Any binder for this site on a SnoaL-like domain-containing protein from the Asgard group faced a problem of mixed chemistry. Greasy side chains lay close to charged ones, and covering the former risked cutting the latter off from water without supplying a polar partner.

Target sequence: MLTTNPKLIAEVKSFFEEFVAAYPKDDLDRYLNLFSQDENLVMFGTSHKWLGWEEYKTAPAEEKERLGEITLTYDWLKINTHESVAWIASEVKVQFKVGEEWRIIPARLTGVVKKFQDKWKIVQGHISVSG

Starting design, an 81-residue helical minibinder: SAEEFRRMSIEEKRAAMLADMDEVIEHLVDHPSEAFAWAALQSVFPLDPNDPEDAALAREMKAEFRERRRRARERREREAQ

Co-folded model of the target and the binder:
Amino acid sequence: MLTTNPKLIAEVKSFFEEFVAAYPKDDLDRYLNLFSQDENLVMFGTSHKWLGWEEYKTAPAEEKERLGEITLTYDWLKINTHESVAWIASEVKVQFKVGEEWRIIPARLTGVVKKFQDKWKIVQGHISVSG
Amino acid sequence: SAEEFRRMSIEEKRAAMLADMDEVIEHLVDHPSEAFAWAALQSVFPLDPNDPEDAALAREMKAEFRERRRRARERREREAQ
């Protein structure tokens, strides 16, 4: 990159914090509103892909149903920006209960966000687990 | 606890993992990702990959997990028909 923009980096970091906080909870709309809701969205999960919003829009609710309460935290975050686009990488922890025991699953996350009319939206995402 | 698990003999480790295995499999029987479900089991059993006995146990438990999960998904499918 030829130019670093600290204001854009701060905006994307704030967006990422909202993504982490909103990661499927009872208020699913908070999470869903972080995504570009059009046919060009691409999401990769640990074993599945979704091409476009119409495929993806039910996926967060389905994952919450499978896992129950989910908490997402992150260990580190790298942000790069160019104009209205940013790409990010992070190592995150996905946490949920099996019985009374919390399971903490490390995962690798990358994503692309784009700014539309002063709002950042996810346009591409990928999460994978280490084996 | 992770510290308690590390102090176990290999036979005790095996027994502890097998005791938890069916609960994890049943809880995640409909999850599409075997790797994710296996990671959920591993999260509470910190086997040391540099310890040959732990590494061998990890391979044994992964194979057993795969087989039990396959059977559980087949049973779930039959019961749902």

Every structure and binding effect described here was computed, and none was measured. Each candidate was built on the best design so far, called the baseline, and compared with it.

## Candidate 1: positions 24, 39 and 44

Making p.Val24Phe/p.Ala39Leu/p.Val44Ser sent predicted binding sharply down. Originally, binder Val24 in helix 2 grazed target Val98 and Arg103, Ala39 in helix 3 rested on target Ile105, and loop residue Val44 lay against target Arg103. The mutant could not be placed reliably on the target, and no single mutation could be blamed.

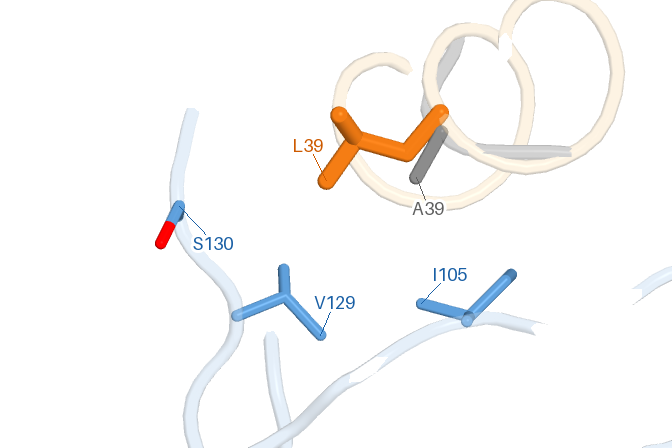
Binder p.Ala39Leu near target Ile105, Val129 and Ser130, with the old side chain gray, the new one orange and target residues blue. These views use one predicted model apiece and draw its polar contacts as dashes; the text goes by what most predictions agree on, which may be fewer bonds.

## Candidate 2: position 35

The mutation p.Ala35Leu was neutral for predicted binding. In binder helix 3, alanine had only brushed target Val129, whereas leucine packed against it. The added hydrophobic contact brought no evident benefit, so alanine stayed.

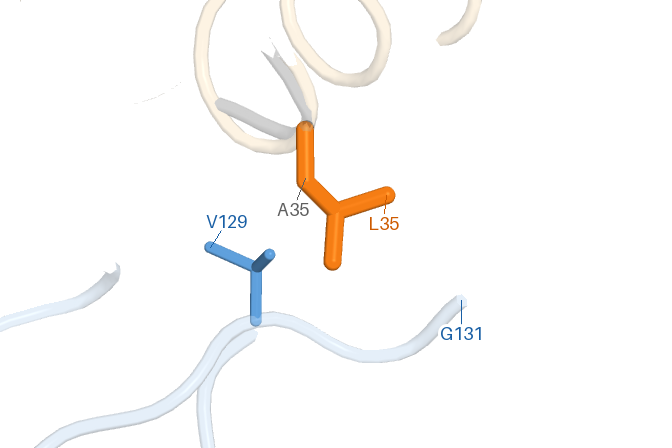
Binder p.Ala35Leu beside target Val129 and Gly131.

## Candidate 3: position 39

Modeling suggested that, upon p.Ala39His, the binder retained its affinity. Histidine kept alanine's contact with target Ile105, reached target Val129 and hydrogen-bonded to the target's Ser130 backbone. Packing increased elsewhere, but binder His31 and Ser33 lost hydrogen bonds to target Glu63 and Thr46, respectively. Gains and losses may have cancelled, and the baseline stood.

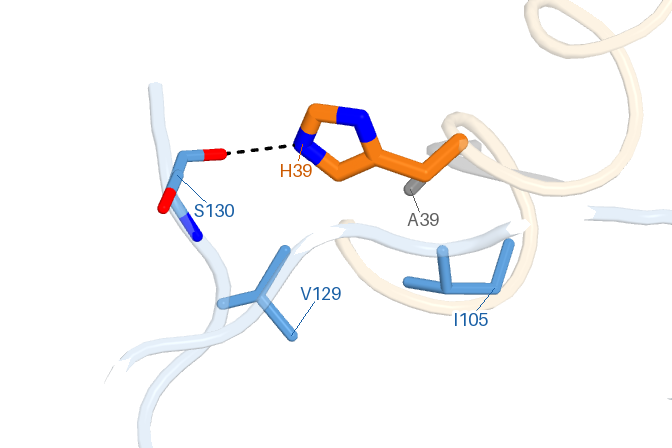
Binder p.Ala39His with target Ile105, Val129 and Ser130.

## Candidate 4: position 31

With p.His31Lys in place, the target was predicted to be engaged about as well as by the baseline. The binder's loop histidine had hydrogen-bonded to target Glu63 and leaned on target Arg66. Lysine formed a salt bridge with Glu63 and a hydrogen bond to target Thr46, but brought its positive charge near Arg66. Repulsion perhaps offset attraction, and lysine was not kept.

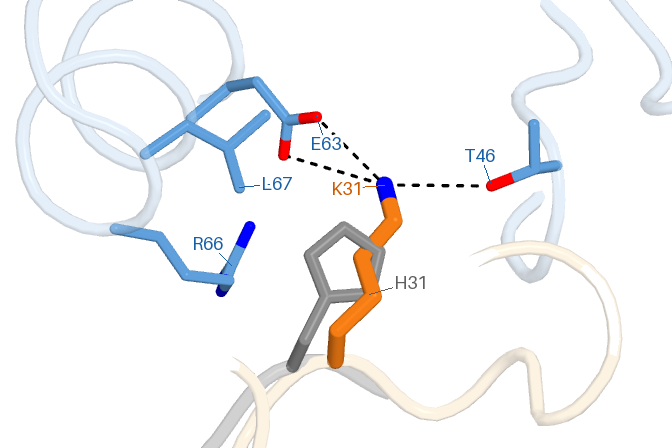
Binder p.His31Lys among target Thr46, Glu63, Arg66 and Leu67.

## Candidate 5: positions 20, 27 and 39

When p.Asp20Tyr/p.His27Trp/p.Ala39Tyr was made, predicted binding fell steeply. In the baseline, binder Asp20 formed a salt bridge with target Arg103, His27 met target Val98 and hydrogen-bonded to the target's Lys97 backbone, and Ala39 touched target Ile105. No trustworthy complex emerged for the mutant. Lost charge pairing and added aromatic bulk were plausible causes that could not be separated.

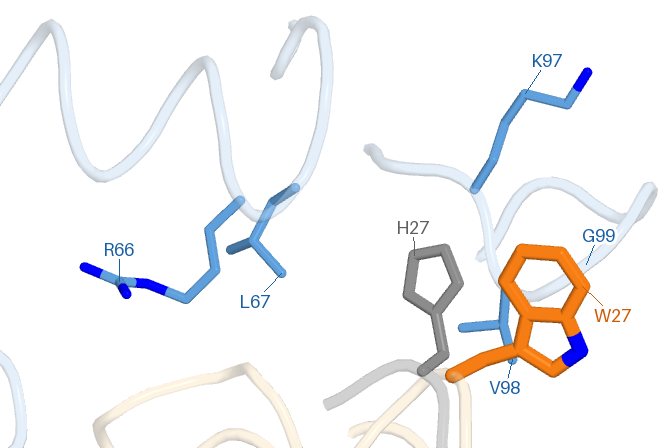
Binder p.His27Trp near target Lys97, Val98 and Gly99.

## Candidate 6: position 35

In the model, p.Ala35Asn amounted to a neutral change for binding. Like alanine, asparagine only skimmed target Val129, and it also brushed target Ser130 and Gly131. Its amide found no steady hydrogen-bond partner. Binder Ala40 gained packing against target Arg103, but the baseline remained.

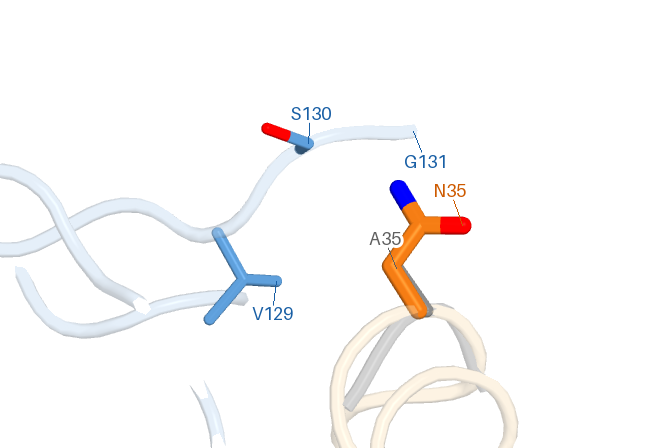
Binder p.Ala35Asn beside target Val129, Ser130 and Gly131.

## Candidate 7: position 35

Upon p.Ala35Ser, the binder kept roughly the same computed affinity. Serine added only glancing contacts with target Thr46, Ser130 and Gly131 to the one with Val129, and was not adopted. With alanine, leucine, asparagine and serine performing alike, this position appeared to be a tolerant edge of the interface.

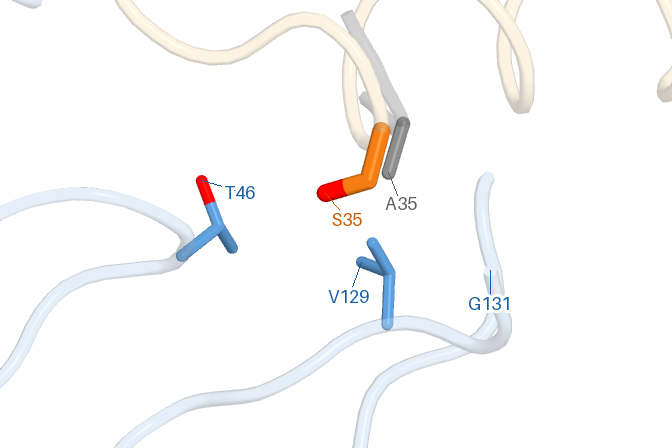
Binder p.Ala35Ser with target Thr46, Val129 and Gly131.

## Candidate 8: positions 28, 31 and 58

With p.Leu28Met/p.His31Tyr/p.Ala58Arg in place, the modelled binder engaged the target better than the baseline did. Binder Met28 in helix 2 rested on target Phe96, as leucine had. Binder Tyr31 preserved the hydrogen bond to target Glu63 and spread its packing from target Arg66 to Glu63 and Leu67. In helix 4, where alanine had made no steady contact, Arg58 hydrogen-bonded to the target's Gly131 backbone. The credit could not be divided, and all three mutations entered the baseline.

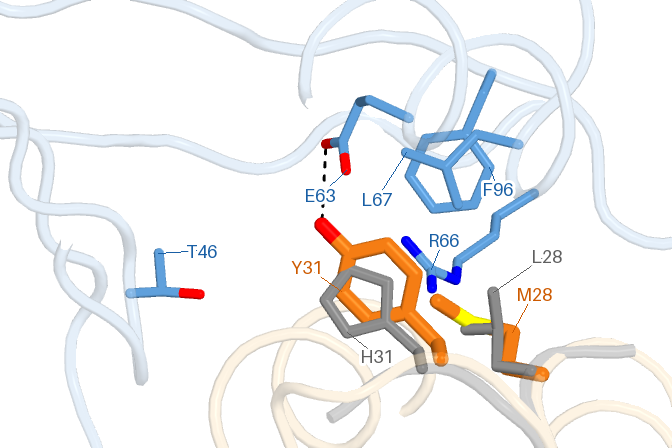
Binder p.His31Tyr and p.Leu28Met with target Glu63, Arg66, Leu67 and Phe96.

## Candidate 9: position 31

Making p.Tyr31Gln left predicted binding about where it was. Glutamine gave up tyrosine's hydrogen bond and merely grazed target Glu63, Arg66 and Leu67. The contacts did not explain why this cost so little. Tyrosine was retained.

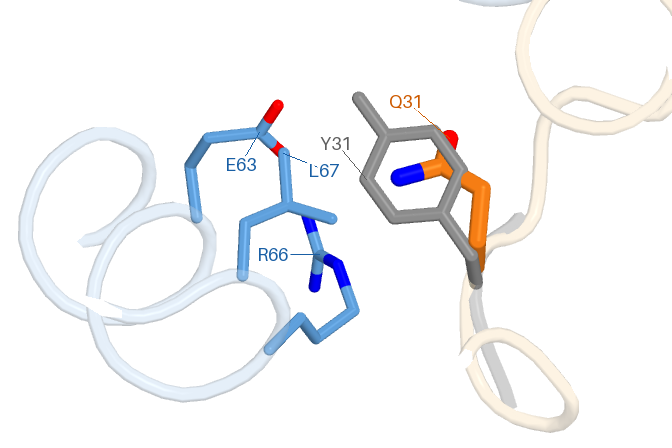
Binder p.Tyr31Gln facing target Glu63, Arg66 and Leu67.

## Candidate 10: position 44

The mutation p.Val44Pro was an upgrade to predicted binding and was carried forward. Proline lay against target Arg103, as valine had, while neighboring binder Ser43 gained packing on that arginine and a hydrogen bond to the target's Ile104 backbone. Proline restricts backbone rotation, so it may have steadied the end of helix 3 in a useful position.

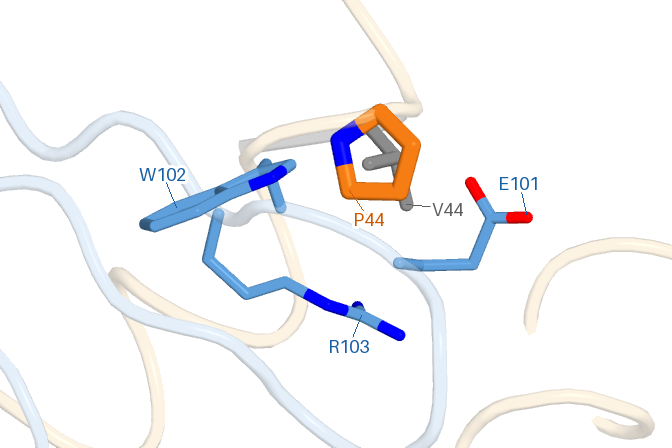
Binder p.Val44Pro near target Glu101, Trp102 and Arg103.

## Candidate 11: position 36

Modeling indicated that the binder gained affinity upon p.Phe36Val, which joined the baseline. From helix 3, phenylalanine had contacted target Leu67, Val94, Phe96, Ile105 and Val129. Valine kept Phe96 and Val129 and picked up target Thr46, which binder Ser33 released. Binder Ala40 now settled against target Phe96 and Arg103, suggesting that the smaller hydrophobic side chain let the helix seat more snugly.

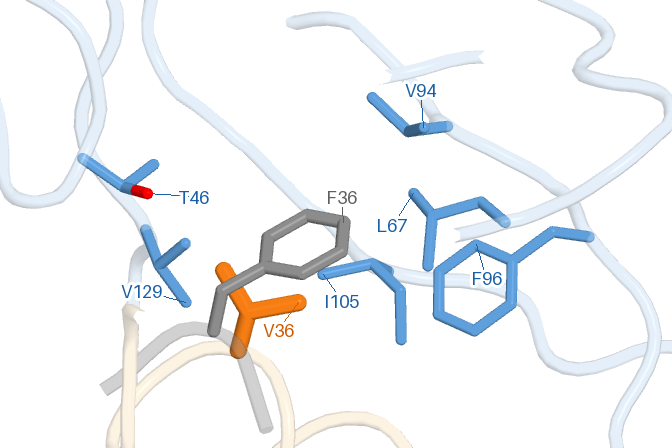
Binder p.Phe36Val among target Thr46, Leu67, Val94, Phe96, Ile105 and Val129.

## Candidate 12: position 40

With p.Ala40Ile in place, predicted engagement was far worse than the baseline's. Isoleucine kept alanine's contacts with target Phe96 and Arg103 and added target Val98 and Ile105. Despite further gains elsewhere, binder Met28 and Val36 both lost target Phe96, and binder His27 lost its hydrogen bond to target Lys97. The extra bulk probably pried neighboring contacts apart, and alanine stayed.

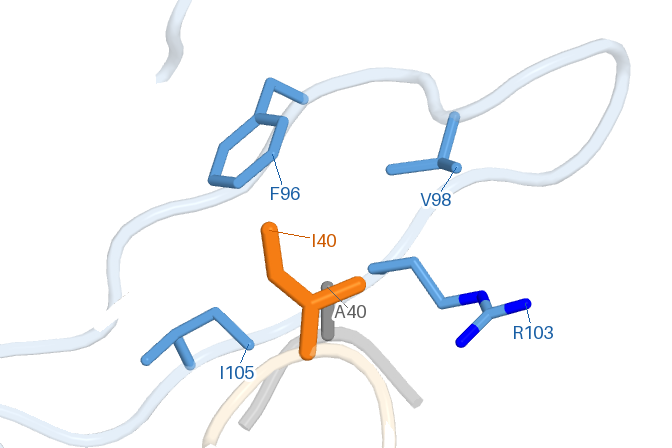
Binder p.Ala40Ile against target Phe96, Val98, Arg103 and Ile105.

## Candidate 13: position 41

Introducing p.Leu41Trp drove computed binding far down. Leucine in helix 3 had scarcely touched target Arg103, and the mutant gave no dependable bound structure, so contacts could not explain the loss. The large indole may have disturbed the binder's own packing, and it was discarded.

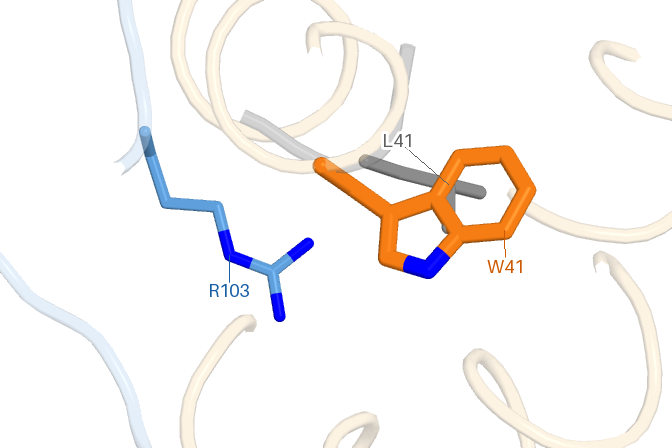
Binder p.Leu41Trp beside target Arg103.

## Candidate 14: position 31

The mutation p.Tyr31Asn was a downgrade to predicted binding and was dropped. Asparagine lost the hydrogen bond to target Glu63 and only brushed target Arg66 and Leu67. Because the longer glutamine had been tolerated, reach may have mattered, although both amides made only faint contacts.

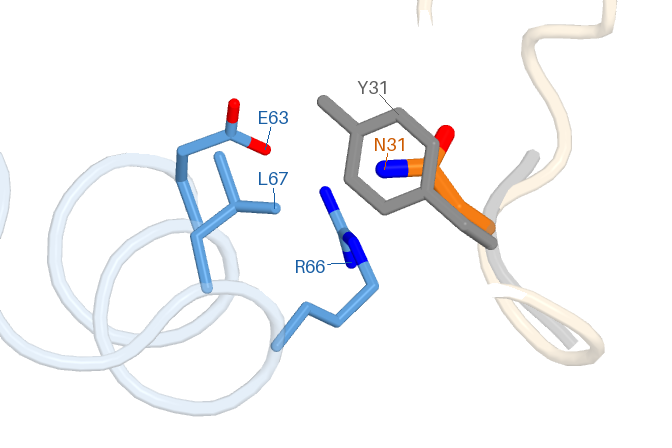
Binder p.Tyr31Asn near target Glu63, Arg66 and Leu67.

## Candidate 15: position 31

Upon p.Tyr31Leu, the binder lost modelled affinity. Leucine still packed against target Arg66 and Leu67, and the binder's Asp30 backbone gained a hydrogen bond to Arg66, but contact with target Glu63 vanished. This charged patch seemed to prefer polarity combined with length, which tyrosine and glutamine both offered. Tyrosine stayed.

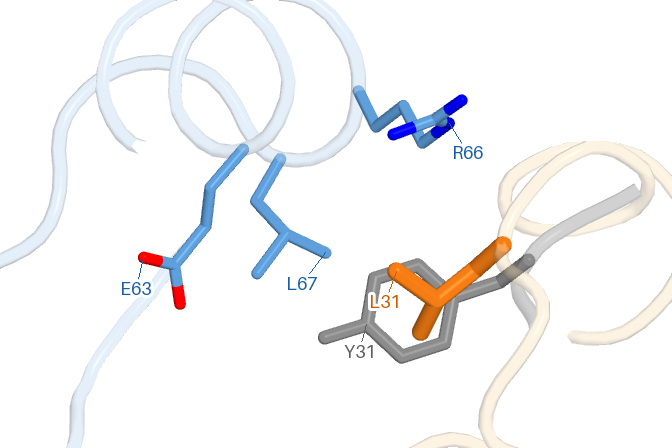
Binder p.Tyr31Leu with target Glu63, Arg66 and Leu67.

## Candidate 16: position 23

With p.Glu23Gln in place, the target was expected to be held about as well as by the baseline, which was kept. Both side chains lay against target Val98 from helix 2, suggesting that this contact did not depend on charge.

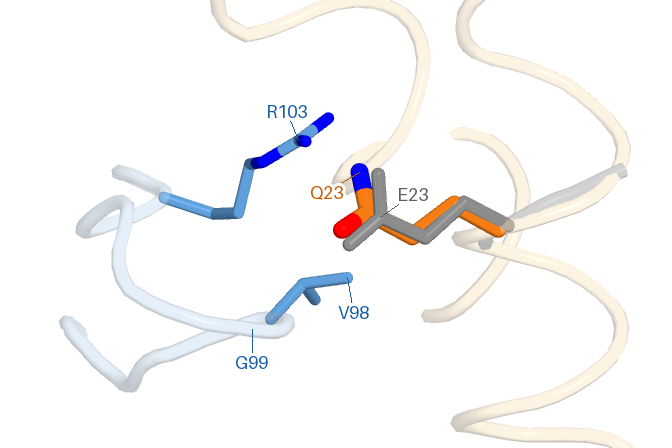
Binder p.Glu23Gln near target Val98, Gly99 and Arg103.

## What the predictions favored

The best design carried p.Leu28Met/p.His31Tyr/p.Phe36Val/p.Val44Pro/p.Ala58Arg. Its interface was confidently modelled, and its predicted binding was far better than the starting design's.

Final sequence: SAEEFRRMSIEEKRAAMLADMDEVIEHMVDYPSEAVAWAALQSPFPLDPNDPEDAALRREMKAEFRERRRRARERREREAQ

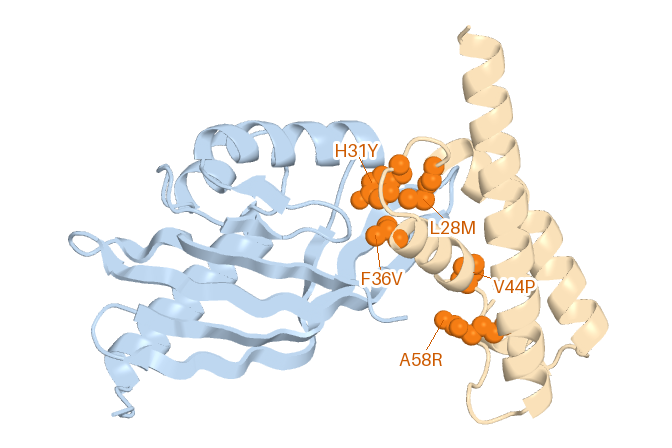
The whole final complex, with the target pale blue, the binder pale orange and side chains that differ from the start as orange spheres.

The predictions favored modestly sized hydrophobic side chains over target Phe96, Ile105 and Val129, supplied by binder Met28, Val36, Ala39 and Ala40. Valine outperformed phenylalanine at binder position 36, and alanine far outperformed isoleucine at 40, although 39 accepted histidine.

Polar contacts surrounded this patch. Binder Asp20 paired with target Arg103, while binder His27, Ser43 and Arg58 hydrogen-bonded to the target backbone, though none was tested alone. Binder position 31 did best with a long polar side chain toward target Glu63, and 44 with proline. Positions 23 and 35 tolerated the substitutions tried.

The changes to avoid in the binder were added bulk at 40 or 41, asparagine or leucine at 31, and the combined mutations that put new aromatic rings in helix 2 while enlarging 39. Overall, the predictions favored side chains that fitted alongside their neighbors over those that simply touched more of the target.